An arginine set between a lysine and a proline, in the loop near the N terminus, was the most distinctive residue of this site on dynein light chain from Digenea. From that lysine-rich loop the site ran across a short strand to a helix bearing both acidic and nonpolar side chains. The binder was an antibody Fv. Nothing was measured at the bench: every structure was modelled, and every effect was judged from the predicted interface.

Target: MLSSTEKSKRPTEKRAVIKNADMHSEVQEDAVQIAAYALERFHIEKDIAAHLKKEFDRKHGPTWHCVIGKNFGSYVTHETGNFIYFYLQDRAILLFKSG

Starting Fv: VH: QVQLQESGPGLVKPSETLSLTCTVSGGSVDSGVYYWGWIRQPPGKGLEWIGSIYYTGSTDYNPSLKSRVTISVDTSKNQFSLKMNSMTAADTAVYYCARERPIYILVSEVTPTTPTDYWGQGTLVTVSS VL: QSALTQPPSVSGAPGQRVAISCTGSSAITDGGFIVHWYQQLPRTAPKLLIYGNKRRPSGVPDRFSGSQSGTSASLVITGLQPEDEADYFCQSNDYDVYEFVFGTGTKVTVL

Numbering is sequential along each chain. H: and L: mark the heavy and light chains, and target residues have no prefix.

In the starting design, the first lead, H:D60 and H:E100 formed salt bridges with that arginine, R10. CDR-H3 laid H:Y104 against V32, Q33 and A36 of the helix, H:L106 against S25 and E29, and H:V110 against I18 and V32. L:R55 paired with E29.

## Design 1

H:I105P with L:V97W was predicted to destabilize the complex severely. H:I105 had only grazed E29 and L:V97 had no lasting contact, yet the variant could not be placed reliably. Proline may have distorted CDR-H3, or tryptophan may have crowded CDR-L3.

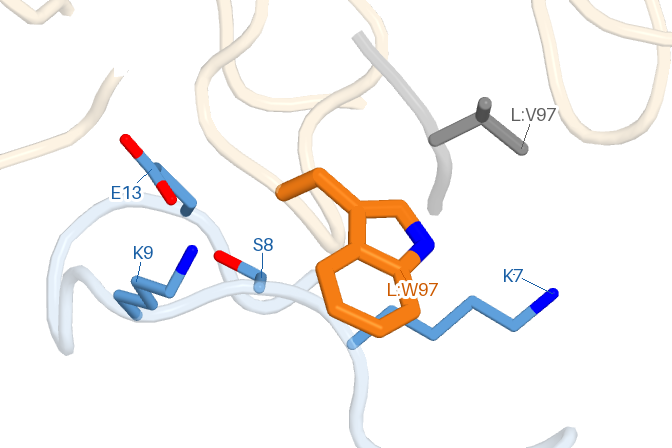
L:V97W laid onto the earlier pose near K7, S8, K9 and E13, with the old side chain gray, the new one orange and target residues blue. In every panel, a dashed line is a polar contact in that particular model; the text goes by what most predictions agree on, which may be fewer bonds.

## Design 2

H:G32A and H:Y54L left predicted stability essentially unchanged. Alanine in CDR-H1 brushed Y37 as glycine had, while leucine in CDR-H2 gave up only a marginal contact with E40.

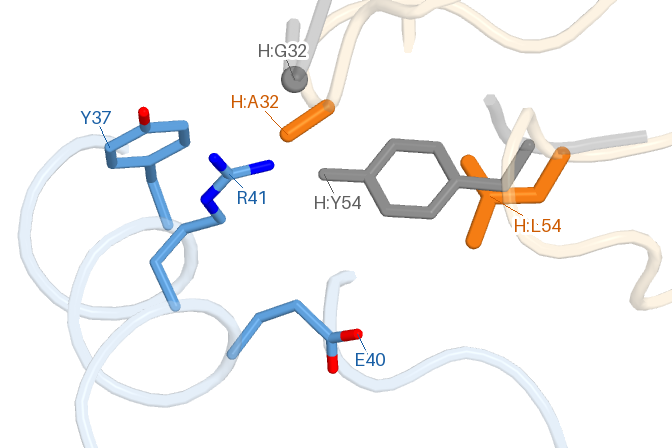
H:Y54L and H:G32A with Y37, E40 and R41.

## Design 3

For H:Y55V, the prediction was no appreciable change. The tyrosine had just skimmed R41, so little was apparently lost when valine fell out of contact.

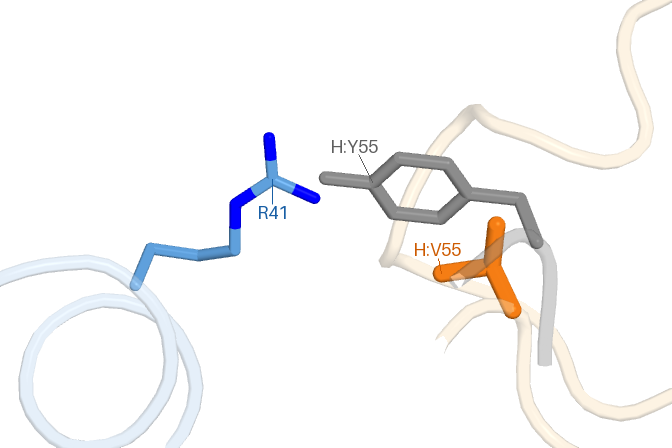
H:Y55V with R41.

## Design 4

Together, H:P102L and H:Y104W were predicted to stabilize the complex, and this became the current lead. Tryptophan gave up the tyrosine's hydrogen bonds to the T12 and K14 backbone, but kept V32, Q33 and A36 and added packing against K14 and L88. Leucine lost the proline's backbone hydrogen bond to Q33. The Fv moved, and H:Y55 gained a hydrogen bond to E40. The larger ring plausibly covered this mostly nonpolar patch better, though neither mutation was tried alone.

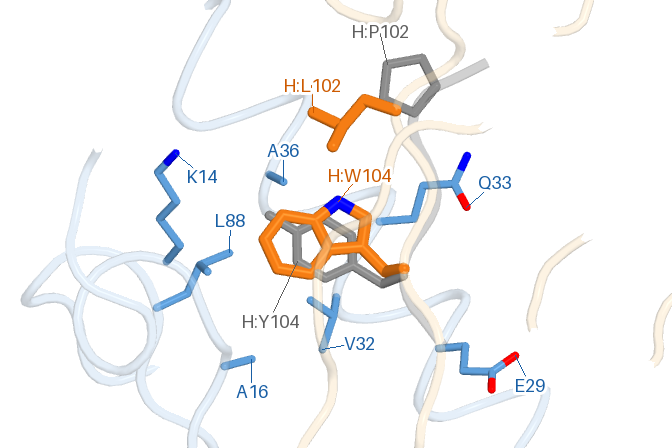
H:Y104W and H:P102L with K14, V32, Q33, A36 and L88.

## Design 5

L:V97T plus L:Y98D made no real difference to predicted stability. Threonine, like valine, stayed clear of the target. Aspartate traded the tyrosine's contact with S8 for R10 but came near the like-charged E13, and the H:Y55 bond to E40 disappeared. Gains and losses may have cancelled.

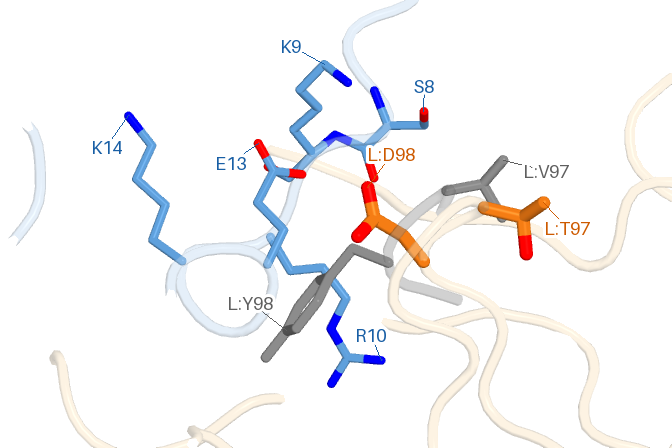
L:Y98D and L:V97T with S8, K9, R10 and E13.

## Design 6

H:Y55L was predicted to be about neutral. Leucine could not keep the hydrogen bond to E40, but the Fv resettled and H:Y35 reached P11. In this background the bond seemed dispensable.

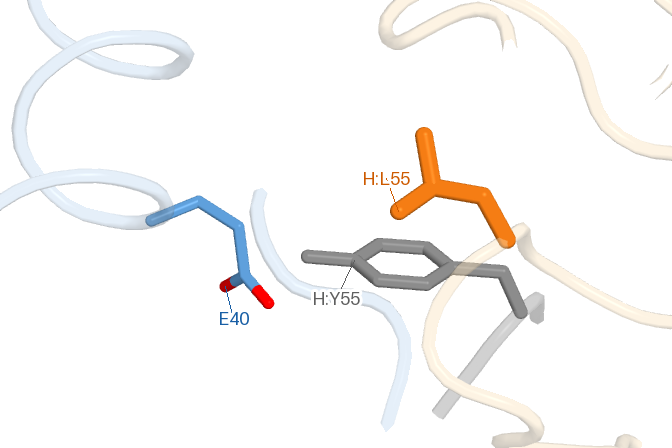
H:Y55L with E40.

## Design 7

Combining H:Y61L, H:L102F, H:I105N and L:Y98N was predicted to destabilize the complex greatly. No dependable binding mode emerged. The original residues had offered only L:Y98's contact with S8 and glancing ones with Q33 and E29, too little to explain the result.

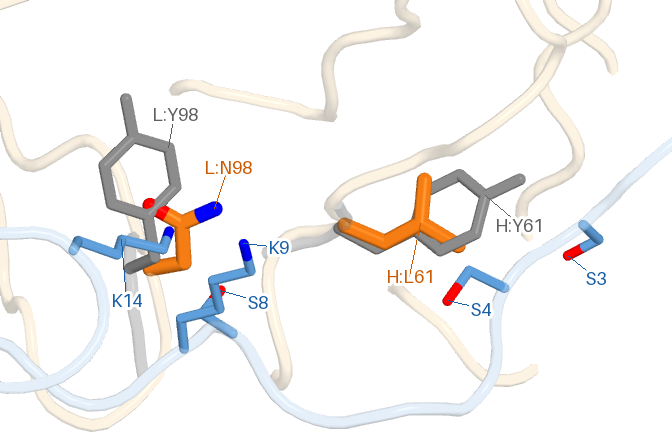
L:Y98N and H:Y61L laid onto the earlier pose near S8, K9 and K14.

## Design 8

H:Y54R, H:L102T, H:P112D and L:Y95L were jointly predicted to destabilize the complex. Arginine formed a salt bridge with E40 and aspartate with K14, while threonine still only brushed Q33. However, the Fv shifted and its hold on R15 weakened at H:112, L:95 and L:G31. Exposed salt bridges compete with water, and these may not have repaid the loss.

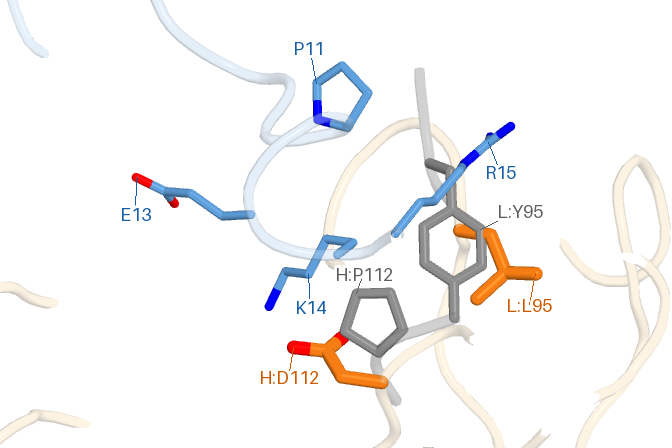
H:P112D and L:Y95L with E13, K14 and R15.

## Design 9

Destabilization of the complex was predicted for H:Y54K with H:V110T. Lysine added a salt bridge to E40, and H:E109 gained one to R15, but H:Y55 lost its hydrogen bond. Threonine kept the backbone bond to A16 and the contact with V32 while losing I18. A hydroxyl probably suited that hydrophobic spot poorly, although the lysine may share responsibility.

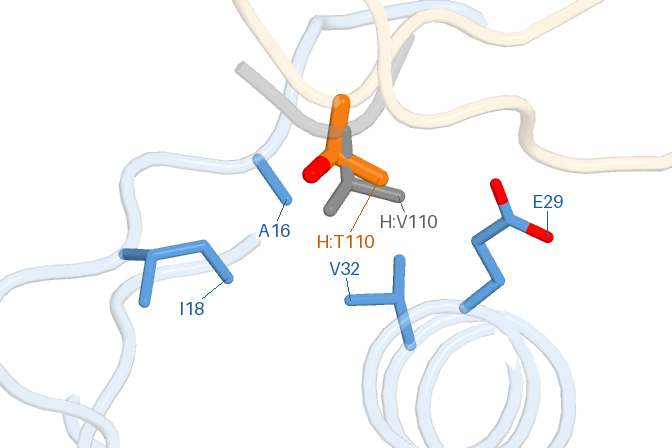
H:V110T with A16, I18 and V32.

## Design 10

With H:V33A, predicted stability held about level. Only a faint contact between this CDR-H1 valine and Y37 was removed.

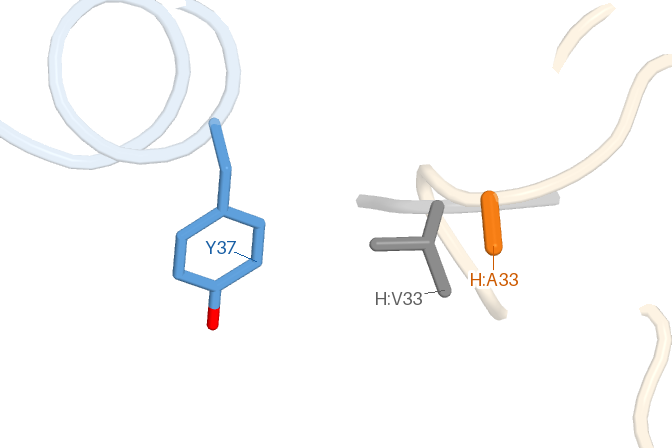
H:V33A with Y37.

## Design 11

H:G32I was predicted to stabilize the complex and was carried into the current lead. Where glycine had made no persistent contact, isoleucine nestled against Y37, E40 and R41, while H:Y54 came away from E40. As the only mutation, it earned the credit. It probably reached the aromatic ring and the aliphatic stems of the charged residues, a surface for which alanine had been too short.

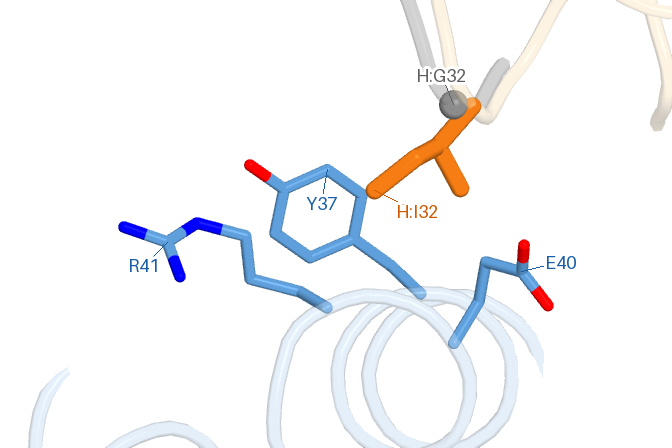
H:G32I with Y37, E40 and R41.

## Design 12

H:Y55G, H:T59S, H:V110T and L:E99Y brought a large predicted destabilization of the complex. The Fv moved, H:55 lost E40, and H:59 lost a slight contact with S8. Threonine at H:110 retained A16 but left I18, E29 and V32. Tyrosine at L:99 kept none of the glutamate's hydrogen bonds to T12 and the R10 backbone. With losses so widespread, no single cause stood out.

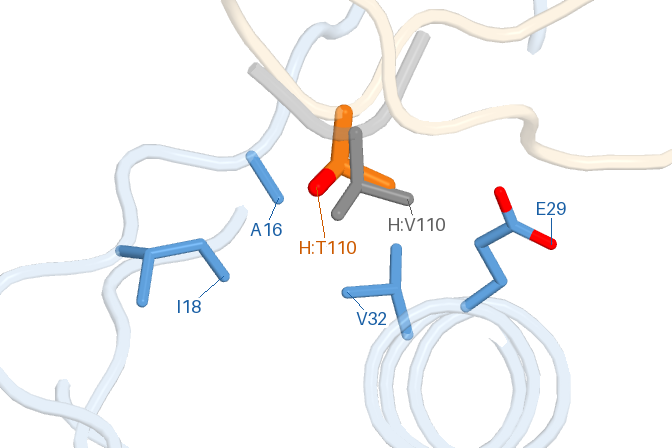
H:V110T with A16, I18, E29 and V32.

## Design 13

The set of H:I32Y, L:N93I, L:Y95F and L:E99Y was predicted to destabilize the complex. Tyrosine at H:32 touched the same helix residues as isoleucine, L:93 remained out of contact, and L:95 moved from T12 to R15. The clearest loss, and a plausible cause, was again L:E99's hydrogen bonding to the loop.

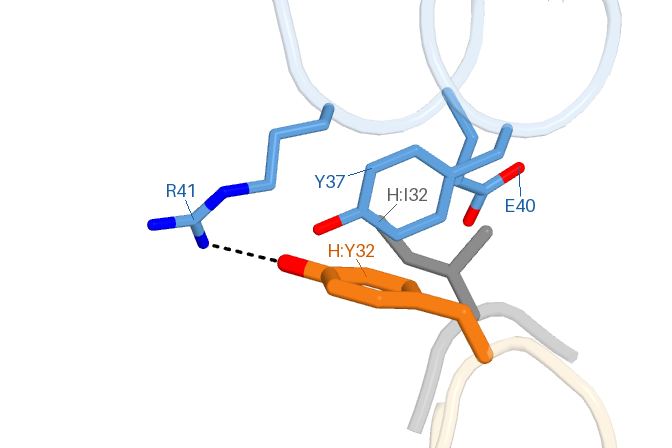
H:I32Y with Y37, E40 and R41.

## Design 14

Pairing H:I105G with L:Y95I was predicted to destabilize the complex sharply. L:Y95 had rested against T12 and H:I105 had scarcely met E29; the variant found no trustworthy placement. Every replacement of H:I105 had ended this way, suggesting that it supported the shape of CDR-H3, though it was never mutated alone.

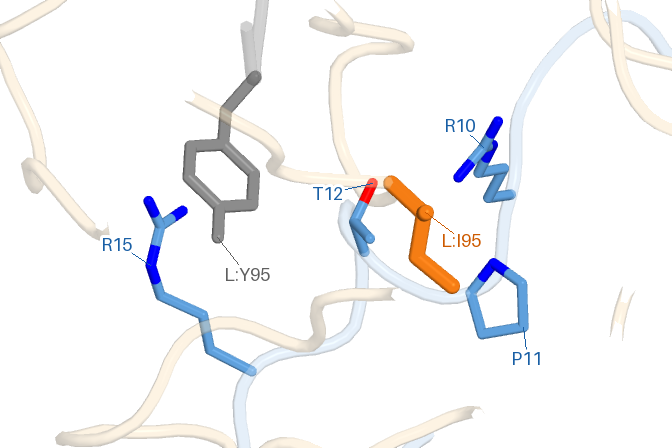
L:Y95I laid onto the earlier pose near R10, P11, T12 and R15.

## Design 15

A strong predicted destabilization of the complex followed H:I32G, H:L106V, H:T116I and L:E99Q. Valine preserved the leucine's contacts with S25 and E29, and H:116 stayed off the target. Glycine made a backbone hydrogen bond to E40 but surrendered the isoleucine's packing, and glutamine let go of R10 and T12. As the Fv shifted, H:V110 lost A16 and V32. New contacts with K14 apparently could not compensate.

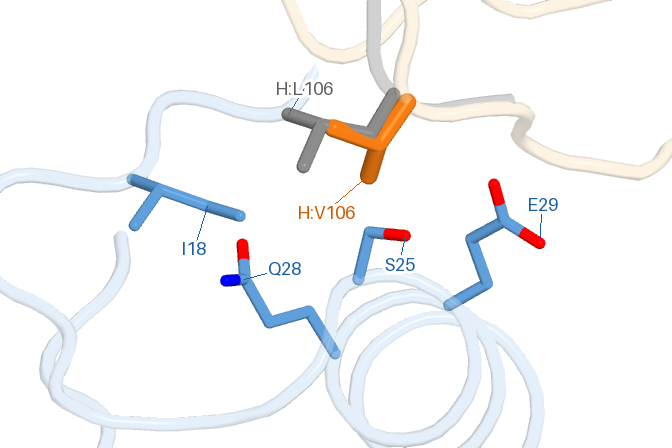
H:L106V with I18, S25, Q28 and E29.

## Design 16

H:Y55V, made now on the current lead, was predicted to destabilize the complex. The hydrogen bond to E40 vanished, despite new light-chain contacts with T12 and R15. Valine had been tolerated before that bond existed, but leucine had later broken it without penalty. The tyrosine may therefore have mattered only once H:I32 also lay against E40.

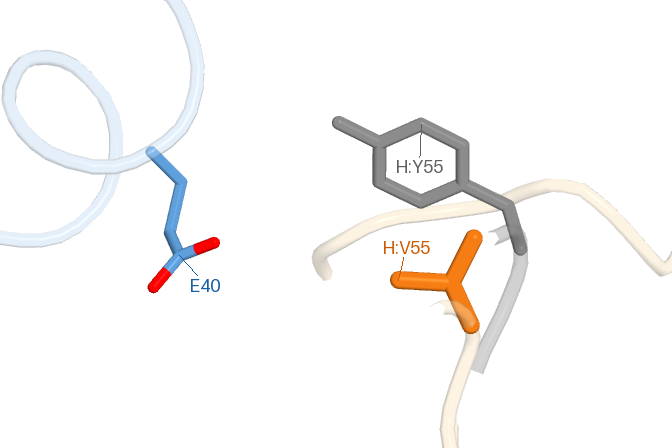
H:Y55V with E40.

## Design 17

H:S58R, L:G31N, L:Y95L and L:D96L were together predicted to stabilize the complex, giving a new current lead. Both CDR-L3 leucines hydrogen-bonded through their backbones to R10. L:L95 left the tyrosine's place at T12 for K14, and L:L96, where aspartate had made no lasting contact, leaned against K9 and R15. H:58 lost a slight contact with K7, and L:31 switched its own from R15 to K7.

In the rearranged complex H:Y54 engaged K14, while H:V110 lost its bond to A16 and H:W104 left L88. The leucines plausibly shielded the long aliphatic stems of the basic residues, but no mutation was isolated, and L:Y95L had also appeared in the unfavorable design 8.

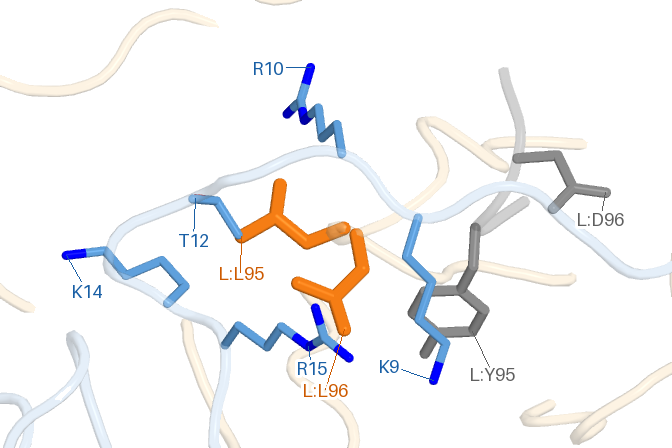
L:D96L and L:Y95L with K9, R10, K14 and R15, the old binder laid onto the new pose.

## Design 18

L:S26K, L:D30N, L:L95M and L:E99D were predicted, as a group, to destabilize the complex. L:26 stayed out of contact. K7 lost both the backbone hydrogen bond from L:30 and the salt bridge from L:99, perhaps because aspartate was too short. Methionine moved from R10 and K14 to E13. The Fv shifted, gaining heavy-chain packing around R10 but losing H:Y54's hold on K14.

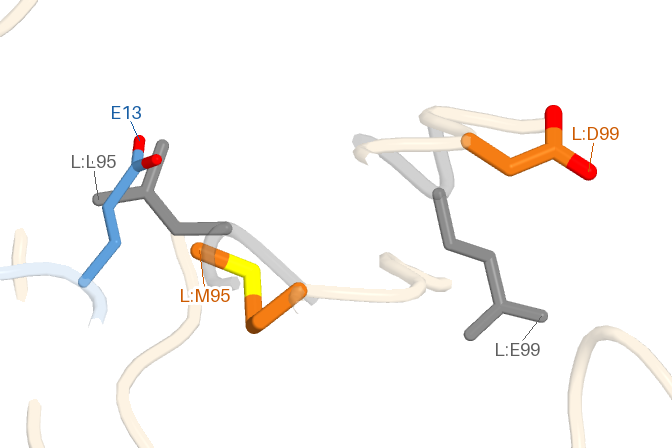
L:L95M and L:E99D with E13, the old binder laid onto the new pose.

## What the predictions favor

Design 17 was the best overall, with a confidently modelled interface and a predicted stability far above the start. It carried H:G32I, H:S58R, H:P102L, H:Y104W, L:G31N, L:Y95L and L:D96L.

Final Fv: VH: QVQLQESGPGLVKPSETLSLTCTVSGGSVDSIVYYWGWIRQPPGKGLEWIGSIYYTGRTDYNPSLKSRVTISVDTSKNQFSLKMNSMTAADTAVYYCARERLIWILVSEVTPTTPTDYWGQGTLVTVSS VL: QSALTQPPSVSGAPGQRVAISCTGSSAITDNGFIVHWYQQLPRTAPKLLIYGNKRRPSGVPDRFSGSQSGTSASLVITGLQPEDEADYFCQSNDLLVYEFVFGTGTKVTVL

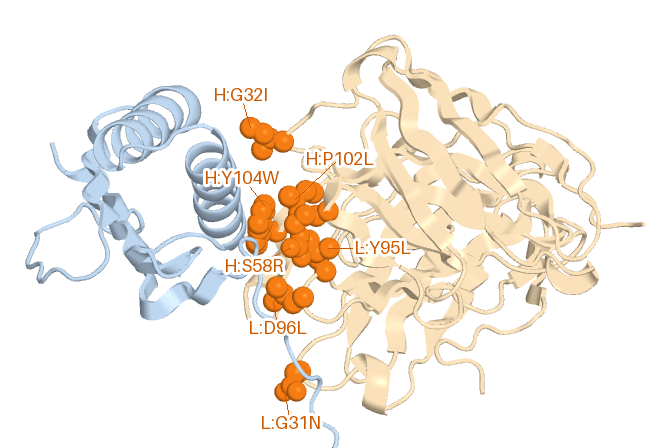
The final complex, with the target pale blue, the binder pale orange and side chains that differ from the start as orange spheres.

Along the helix and strand, the predictions favored hydrophobic coverage: isoleucine at H:32 against Y37, E40 and R41, a large aromatic at H:104 over K14, V32, Q33 and A36, leucine at H:106 beside S25 and E29, and valine at H:110 on I18 and V32. Tyrosines at H:54 and H:55 supplied hydrogen bonds to K14 and E40, and L:R55 paired with E26 and E29. The best-isolated evidence was for H:I32 and, in its presence, H:Y55.

At the basic loop, they favored leucines at L:95 and L:96 with backbones bonded to R10, surrounded by acidic partners: H:D60 for R10, H:E109 for K9 and L:E99 for K7.

They argued against replacing H:I105 or L:E99, putting threonine at H:110, or adding a positive charge at H:54 to pair with E40, although each of those mutations was seen only alongside others.